Design review of an antibody Fv against biotin carboxyl carrier protein

The binder covered a face of bacterial acetyl-CoA carboxylase biotin carboxyl carrier protein where strands carrying aromatic, aliphatic and acidic side chains meet loops rich in polar groups and proline.

Target sequence: GHTVKSPMVGTFYRASNPGAKPFVEIGDTIKEGETICIVEAMKILNEIEADKSGTVTKILVDNGQAVEYGQPLYVIE

Starting Fv: VH: QVQLKESGPGLVAPSQSLSITCTVSGFSGILKRVNWVRQPPEKGLEWLGMIHTNSRTDYNSALKSRLSITKDNSKSQVFLKMNSLQTDDTARYYCAMDPNLQGLQYWGQGTLVTVSA VL: NIMMTQSPSSLAVSAGEKVTMSCKSSQSLYNSDFDINQLAWYQQKPGQSPKLLIYWASNRASGVPDRFTGSGSGTDFTLTINSVQTEDLAVYYCHQSYEGNTFGGGTKLEIK

Folding the sequences together gives this model.
Amino acid sequence: GHTVKSPMVGTFYRASNPGAKPFVEIGDTIKEGETICIVEAMKILNEIEADKSGTVTKILVDNGQAVEYGQPLYVIE
Amino acid sequence: QVQLKESGPGLVAPSQSLSITCTVSGFSGILKRVNWVRQPPEKGLEWLGMIHTNSRTDYNSALKSRLSITKDNSKSQVFLKMNSLQTDDTARYYCAMDPNLQGLQYWGQGTLVTVSA
Amino acid sequence: NIMMTQSPSSLAVSAGEKVTMSCKSSQSLYNSDFDINQLAWYQQKPGQSPKLLIYWASNRASGVPDRFTGSGSGTDFTLTINSVQTEDLAVYYCHQSYEGNTFGGGTKLEIK
């Protein structure tokens, strides 16, 4: 399947605030351009958009974990 | 430049349904967090609900049973449907968009809906 | 549901004076993931749509004059206009987006 990768270094968050519904869950069908997570760096909330349409089959990073440039975040099929 | 414009019926009879279309221009991509807000004459703002980029919706809990928000990204349109209107639903209805999680940056001019026999 | 209470409901001042108005929420609006308070202020001039002034409690939106200052955290927030101008005649609303969305009742500012 296609992997959606982080475009930057930062902290990965699945939702817009603690306790809120995540932007995506395993099994969700998403379209190119939809927000799927936030990567936060220095108080800038970078909405990461799906670069391809598909169904989310894996989430590769835990909420609140650091990510690097190019790090896989999601698998979609 | 991003513009929002509401189009609605103007006058609606009690117990009927309201349908309003919000058309977004000057914004590329999938519409982000389009909200509906109403304002009765001489009164404050009341949030009604919103639709997310993935089409998930959130609604004002007091009105949830009467509201439906949908969208058509290919036409850059968001639709509000509200059932069982009564005279106290008379208000100016706005659509507004939060493009970046920093609040409702873009607002339409609003459309007046009068509920009267 | 988060309730938002604004005070005063109205006030009148002369041009050049400093104005403060209060917004209080029934629950904290602090988002610990991003270290922000999810509180915004909107200005609505007579006959116009609301306009975003302040986001995340203290950040001015683009094009907003620096006489507008937002402050506060948690449950207590303040909008300050350091030197009121005649074009500031409006109703000011606070708005929370932490859980659901709620507007305050508004503070009407008049210029004597």

HC and LC mark the binder's heavy and light chains, each numbered sequentially. All structures and binding changes here were computed, not measured. Each round edited the incumbent, the best design up to that point, and was compared with it.

The call for LC Tyr98Lys, in the first round, was that predicted binding fell sharply. This CDR-L3 tyrosine had hydrogen-bonded through its backbone to target Asn17. Lysine keeps that backbone, yet the variant could not be placed reliably on the target, so the charged side chain was perhaps unwelcome. The starting design stayed.

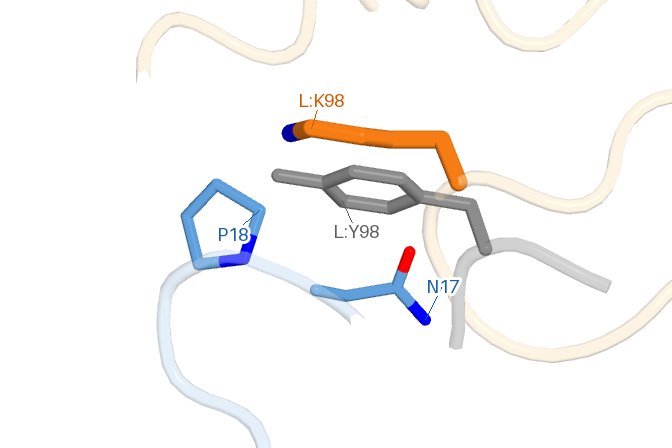
LC Tyr98Lys beside target Asn17 and Pro18, with the old side chain gray, the new one orange and target residues blue. Here and below, any dashes link polar atoms that lie close in one sampled model; the text counts only contacts that most of the models share.

The model said LC Phe34Ser greatly weakened the interface. In CDR-L1, the phenylalanine had rested against target Tyr13, Ser16, Ile38, Glu40 and Leu45. A small, polar serine probably left this partly hydrophobic patch uncovered, and no dependable complex emerged. The edit was dropped.

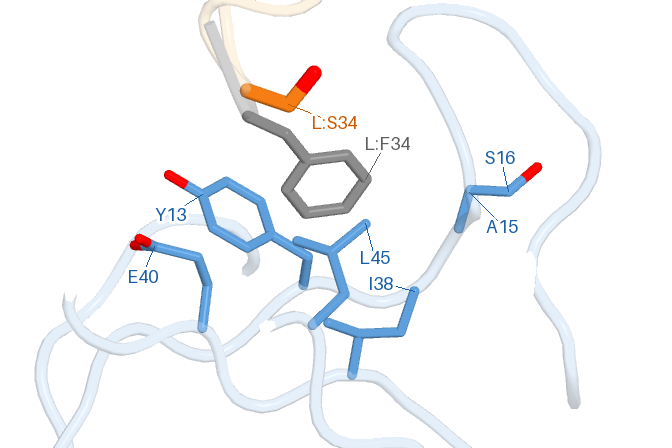
LC Phe34Ser, laid onto the earlier pose, with target Tyr13, Ile38 and Leu45.

Swapped into the incumbent together, HC Thr53Ser and HC Asn54Pro boosted predicted binding. In CDR-H2, Ser53 grazed target Glu34 and Thr35 as threonine had, and also brushed Phe23. Pro54 leaned on target Phe23, giving up the asparagine's hydrogen bond to that residue's backbone. Neither edit could be credited alone, and both were carried forward.

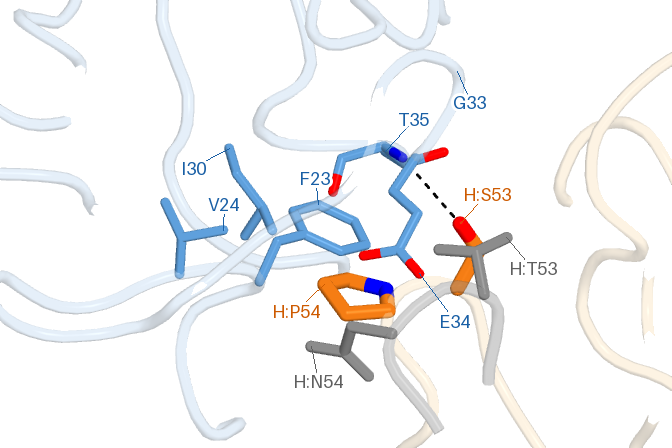
HC Thr53Ser and Asn54Pro near target Phe23, Glu34 and Thr35.

HC Arg56Phe appeared neutral in the next prediction. This CDR-H2 arginine had sat close to the like charge of target Lys21. Phenylalanine removed that pairing and lay against target Pro22 and Phe23, while HC His52 also came to rest on Phe23. These seemingly favorable changes brought no net gain, and arginine stayed.

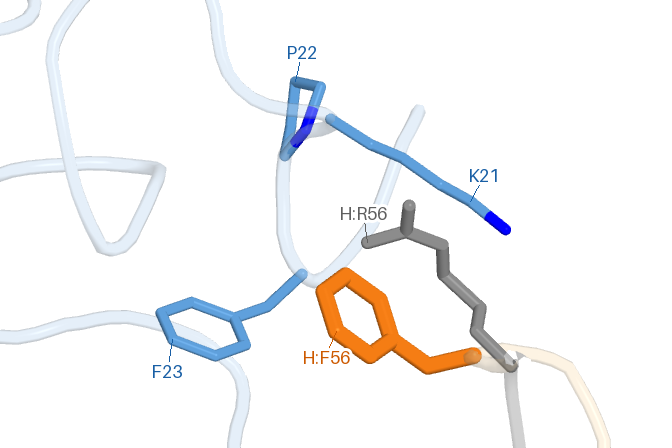
HC Arg56Phe with target Lys21, Pro22 and Phe23.

The HC Arg56Met variant was expected to bind about as well as the incumbent. Methionine only skimmed target Lys21, and HC His52 again met target Phe23. Since both uncharged replacements made little difference, the repulsion was probably mild or offset by something else arginine supplied. The incumbent stood.

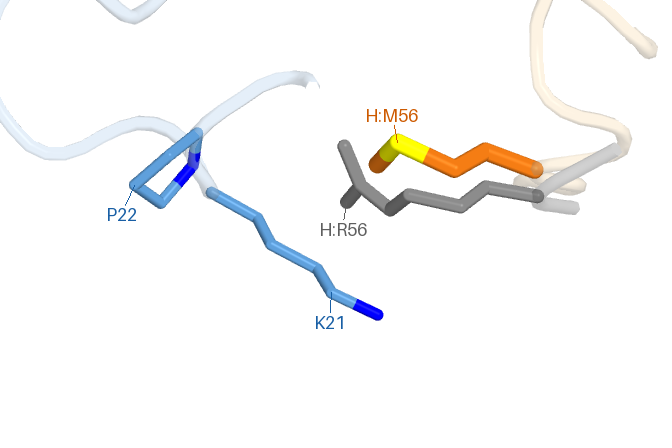
HC Arg56Met beside target Lys21 and Pro22.

For HC Ser53Asp, the computed call on binding was flat. Serine's glancing contacts gave way to firmer packing on target Glu34, but this brought two negative charges together. The effects may have cancelled, and serine was retained.

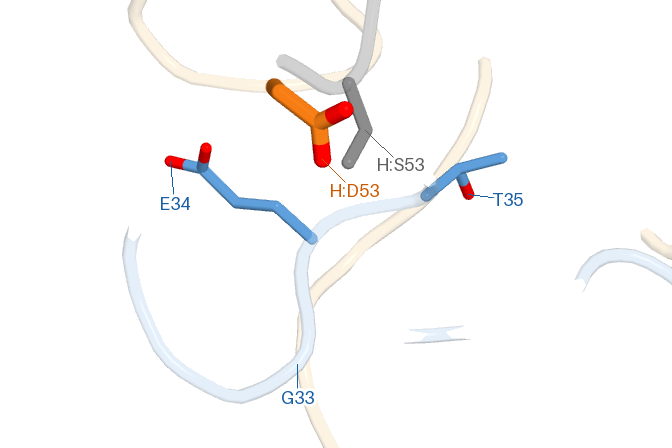
HC Ser53Asp near target Gly33, Glu34 and Thr35.

According to the model, LC Gln38Arg strengthened the interface. The CDR-L1 glutamine had hardly reached target Ser16 and Asn17. Arginine, longer and rich in hydrogen-bond donors, bonded to the Ser16 backbone and to Asn17, against which it also packed. LC Asn31 traded packing on Asn17 for a hydrogen bond, the LC Ser97 backbone bonded to Asn17 too, and LC Tyr98 met target Pro18. This polar network plausibly explained the gain, and the edit was kept.

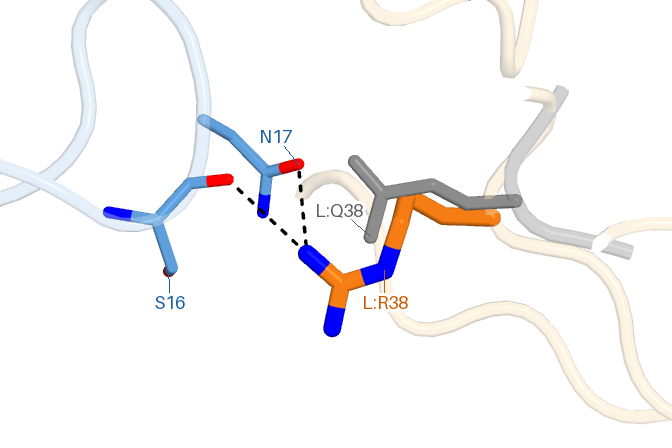
LC Gln38Arg with target Ser16 and Asn17.

Introduced into that new incumbent, LC Tyr98Leu raised predicted binding. Leucine preserved the backbone hydrogen bond and packing with target Asn17 but lost tyrosine's contact with target Pro18, so the contacts did not explain the improvement. Alongside the lysine result, it suggested that the position wanted an uncharged, largely nonpolar side chain but did not need a ring. Leucine went forward.

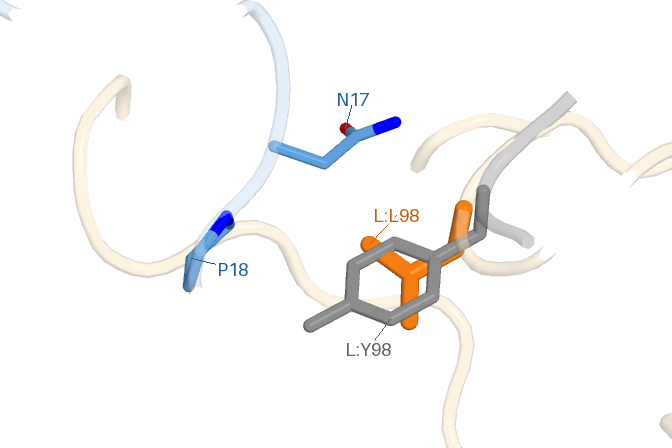
LC Tyr98Leu next to target Asn17 and Pro18.

In the following round, HC Leu101Ile with LC Arg38Asp appeared to compromise predicted binding severely. Isoleucine in CDR-H3 covered the same target residues as leucine: Ser16, Ile38, Leu45 and Glu47. The short aspartate lost arginine's hydrogen bond and scarcely reached target Asn17. LC Asn31 and Leu98 also lost their bonds to Asn17, and LC Asp35 stopped packing on target Lys43. The contacts pointed toward the aspartate, although the edits were not separated. Both were discarded.

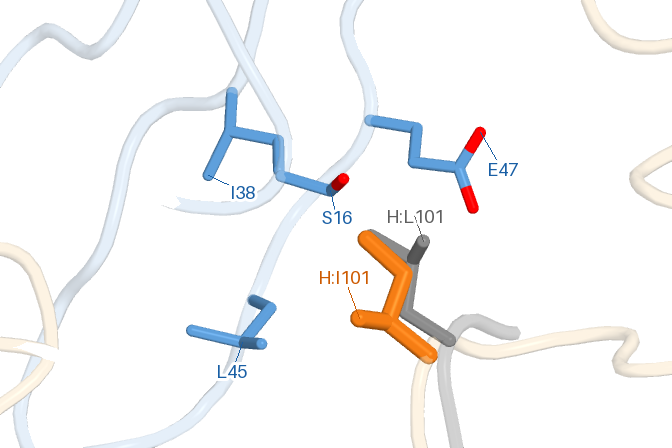
HC Leu101Ile among target Ser16, Ile38, Leu45 and Glu47.

The variant carrying LC Asn31Ile and LC Phe34Gly was expected to bind far less tightly than the incumbent. Asn31 had hydrogen-bonded to the target's Ser16 backbone and to Asn17, which an isoleucine side chain cannot do, and glycine removed the ring lying on target Tyr13, Ile38 and Leu45. The model found no convincing arrangement of the complex. Either loss might have sufficed, and neither edit was kept.

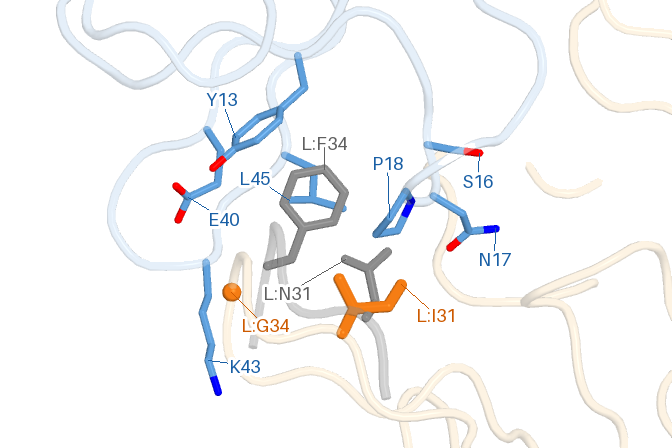
LC Asn31Ile and Phe34Gly, laid onto the earlier pose, with target Tyr13, Ser16, Asn17 and Leu45.

The call for HC Lys32Leu was a steep drop in predicted binding. This CDR-H1 lysine had formed a salt bridge with target Glu49. Leucine offered no charge to that acidic stretch, a likely reason the variant had no reliable placement. Lysine remained.

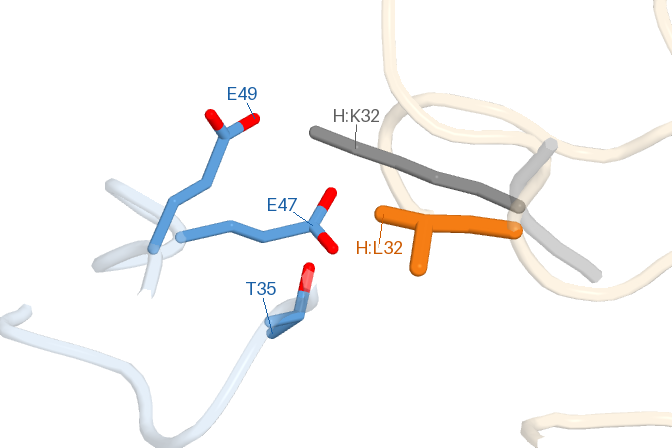
HC Lys32Leu, laid onto the earlier pose, near target Glu47 and Glu49.

The model said LC Phe34Tyr weakened the interface. Tyrosine kept all of phenylalanine's packing partners and added a hydrogen bond to the backbone of target Ala15, so the contacts alone did not account for the loss. Burying the hydroxyl may have cost more than the bond returned. Phenylalanine was retained.

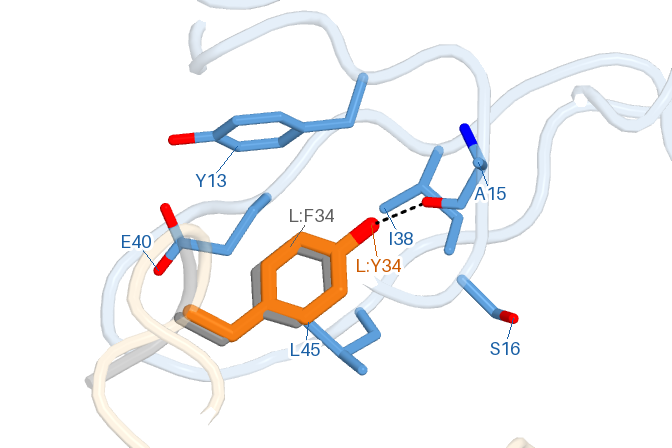
LC Phe34Tyr with target Tyr13, Ala15, Ile38 and Leu45.

Placed in the incumbent, LC Asp33Trp boosted predicted binding. The CDR-L1 aspartate had touched target Tyr13 and Pro18, with its backbone hydrogen-bonded to Tyr13. Tryptophan lost that bond but kept the packing and spread onto target Ala15, Asn17 and Asn63, while LC Phe34 slipped off target Ser16. The broad indole ring presumably buried enough surface to outweigh those losses, and it was adopted.

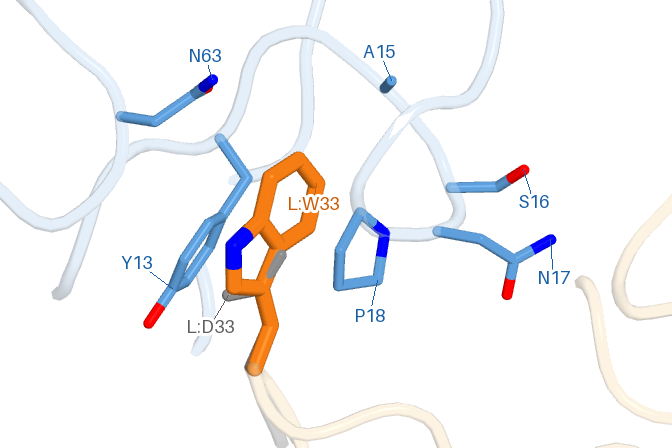
LC Asp33Trp against target Tyr13, Ala15, Asn17, Pro18 and Asn63.

HC Pro54Asn, a return to the starting residue, appeared to improve predicted binding. Proline by then only grazed target Glu34, whereas asparagine restored the hydrogen bond to the target's Phe23 backbone. HC Ser53 gained a bond to the target's Thr35 backbone, and the LC Trp33 backbone gained one to target Tyr13. HC Lys32 left its salt bridge with target Glu49 and packed on Glu47, and HC Arg56 lost a bond to the target's Pro22 backbone. Proline may therefore not have driven the earlier paired gain, though the LC had changed in between. Asparagine was kept.

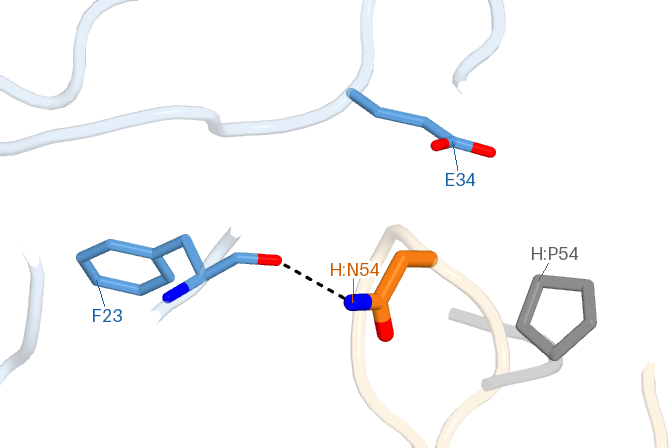
HC Pro54Asn near target Phe23 and Glu34, with the old binder laid onto the new pose.

The variant combining HC Asn54Gln and LC Phe34Leu was expected to bind much less tightly than the incumbent. The longer glutamine packed on target Phe23 but moved its hydrogen bond to the target's Thr35 backbone. Leucine held target Glu40 and Leu45 while losing Tyr13 and Ile38. That thinner coverage fitted the sensitivity already seen at LC position 34, but the blame could not be divided. Both edits were dropped.

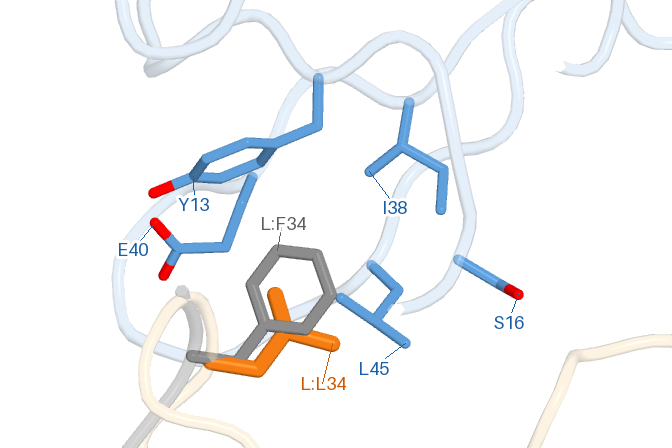
LC Phe34Leu with target Tyr13, Ile38, Glu40 and Leu45.

For LC Arg38Lys, the call was that predicted binding stayed level. Lysine kept the hydrogen bond to target Asn17, although HC Leu101 lost contact with target Ser16. Either long, basic donor seemed to serve, and arginine stayed.

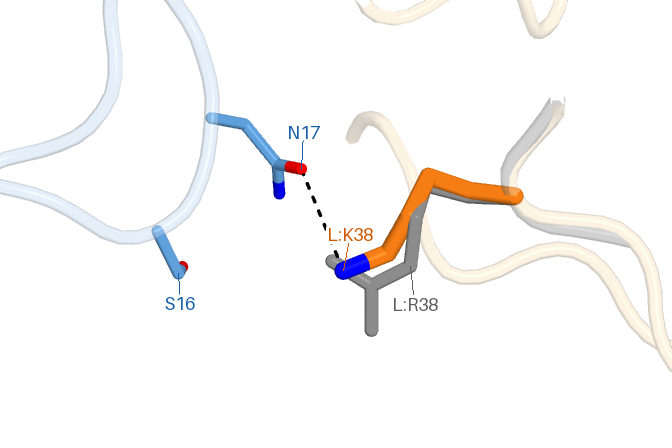
LC Arg38Lys beside target Ser16 and Asn17.

The best design overall carried HC Thr53Ser, LC Asp33Trp, LC Gln38Arg and LC Tyr98Leu. It was predicted to bind far better than the start, with a confidently modelled interface.

Final Fv: VH: QVQLKESGPGLVAPSQSLSITCTVSGFSGILKRVNWVRQPPEKGLEWLGMIHSNSRTDYNSALKSRLSITKDNSKSQVFLKMNSLQTDDTARYYCAMDPNLQGLQYWGQGTLVTVSA VL: NIMMTQSPSSLAVSAGEKVTMSCKSSQSLYNSWFDINRLAWYQQKPGQSPKLLIYWASNRASGVPDRFTGSGSGTDFTLTINSVQTEDLAVYYCHQSLEGNTFGGGTKLEIK

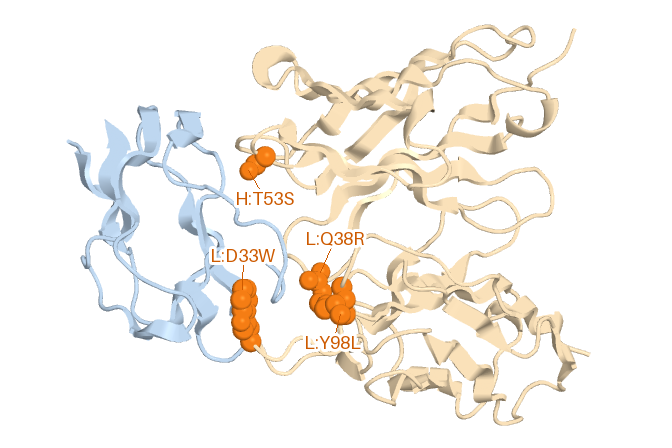
The whole final complex, with the target pale blue, the binder pale orange and side chains that differ from the start as orange spheres.

On this target, the predictions favored nonpolar cover over Tyr13, Ile38 and Leu45. Phenylalanine did best at LC position 34, with HC Leu101 sharing the patch and a large aromatic at LC position 33 extending toward target Pro18. Around target Asn17 they favored hydrogen-bond partners: LC Asn31, arginine or lysine at LC position 38, and the backbones of LC Ser97 and Leu98. The acidic stretch suited positive charge, with HC Lys32 and Arg33 both finishing in salt bridges to target Glu47. HC Ser53 and Asn54 supplied small polar groups for the target's backbone, while HC position 56 was tolerant.

The predictions argued against shrinking or hydroxylating LC Phe34, putting lysine at LC position 98, or replacing HC Lys32 with a nonpolar residue. Less certainly, because those edits came in pairs, they also discouraged an acid at LC position 38 and the loss of LC Asn31's polar side chain.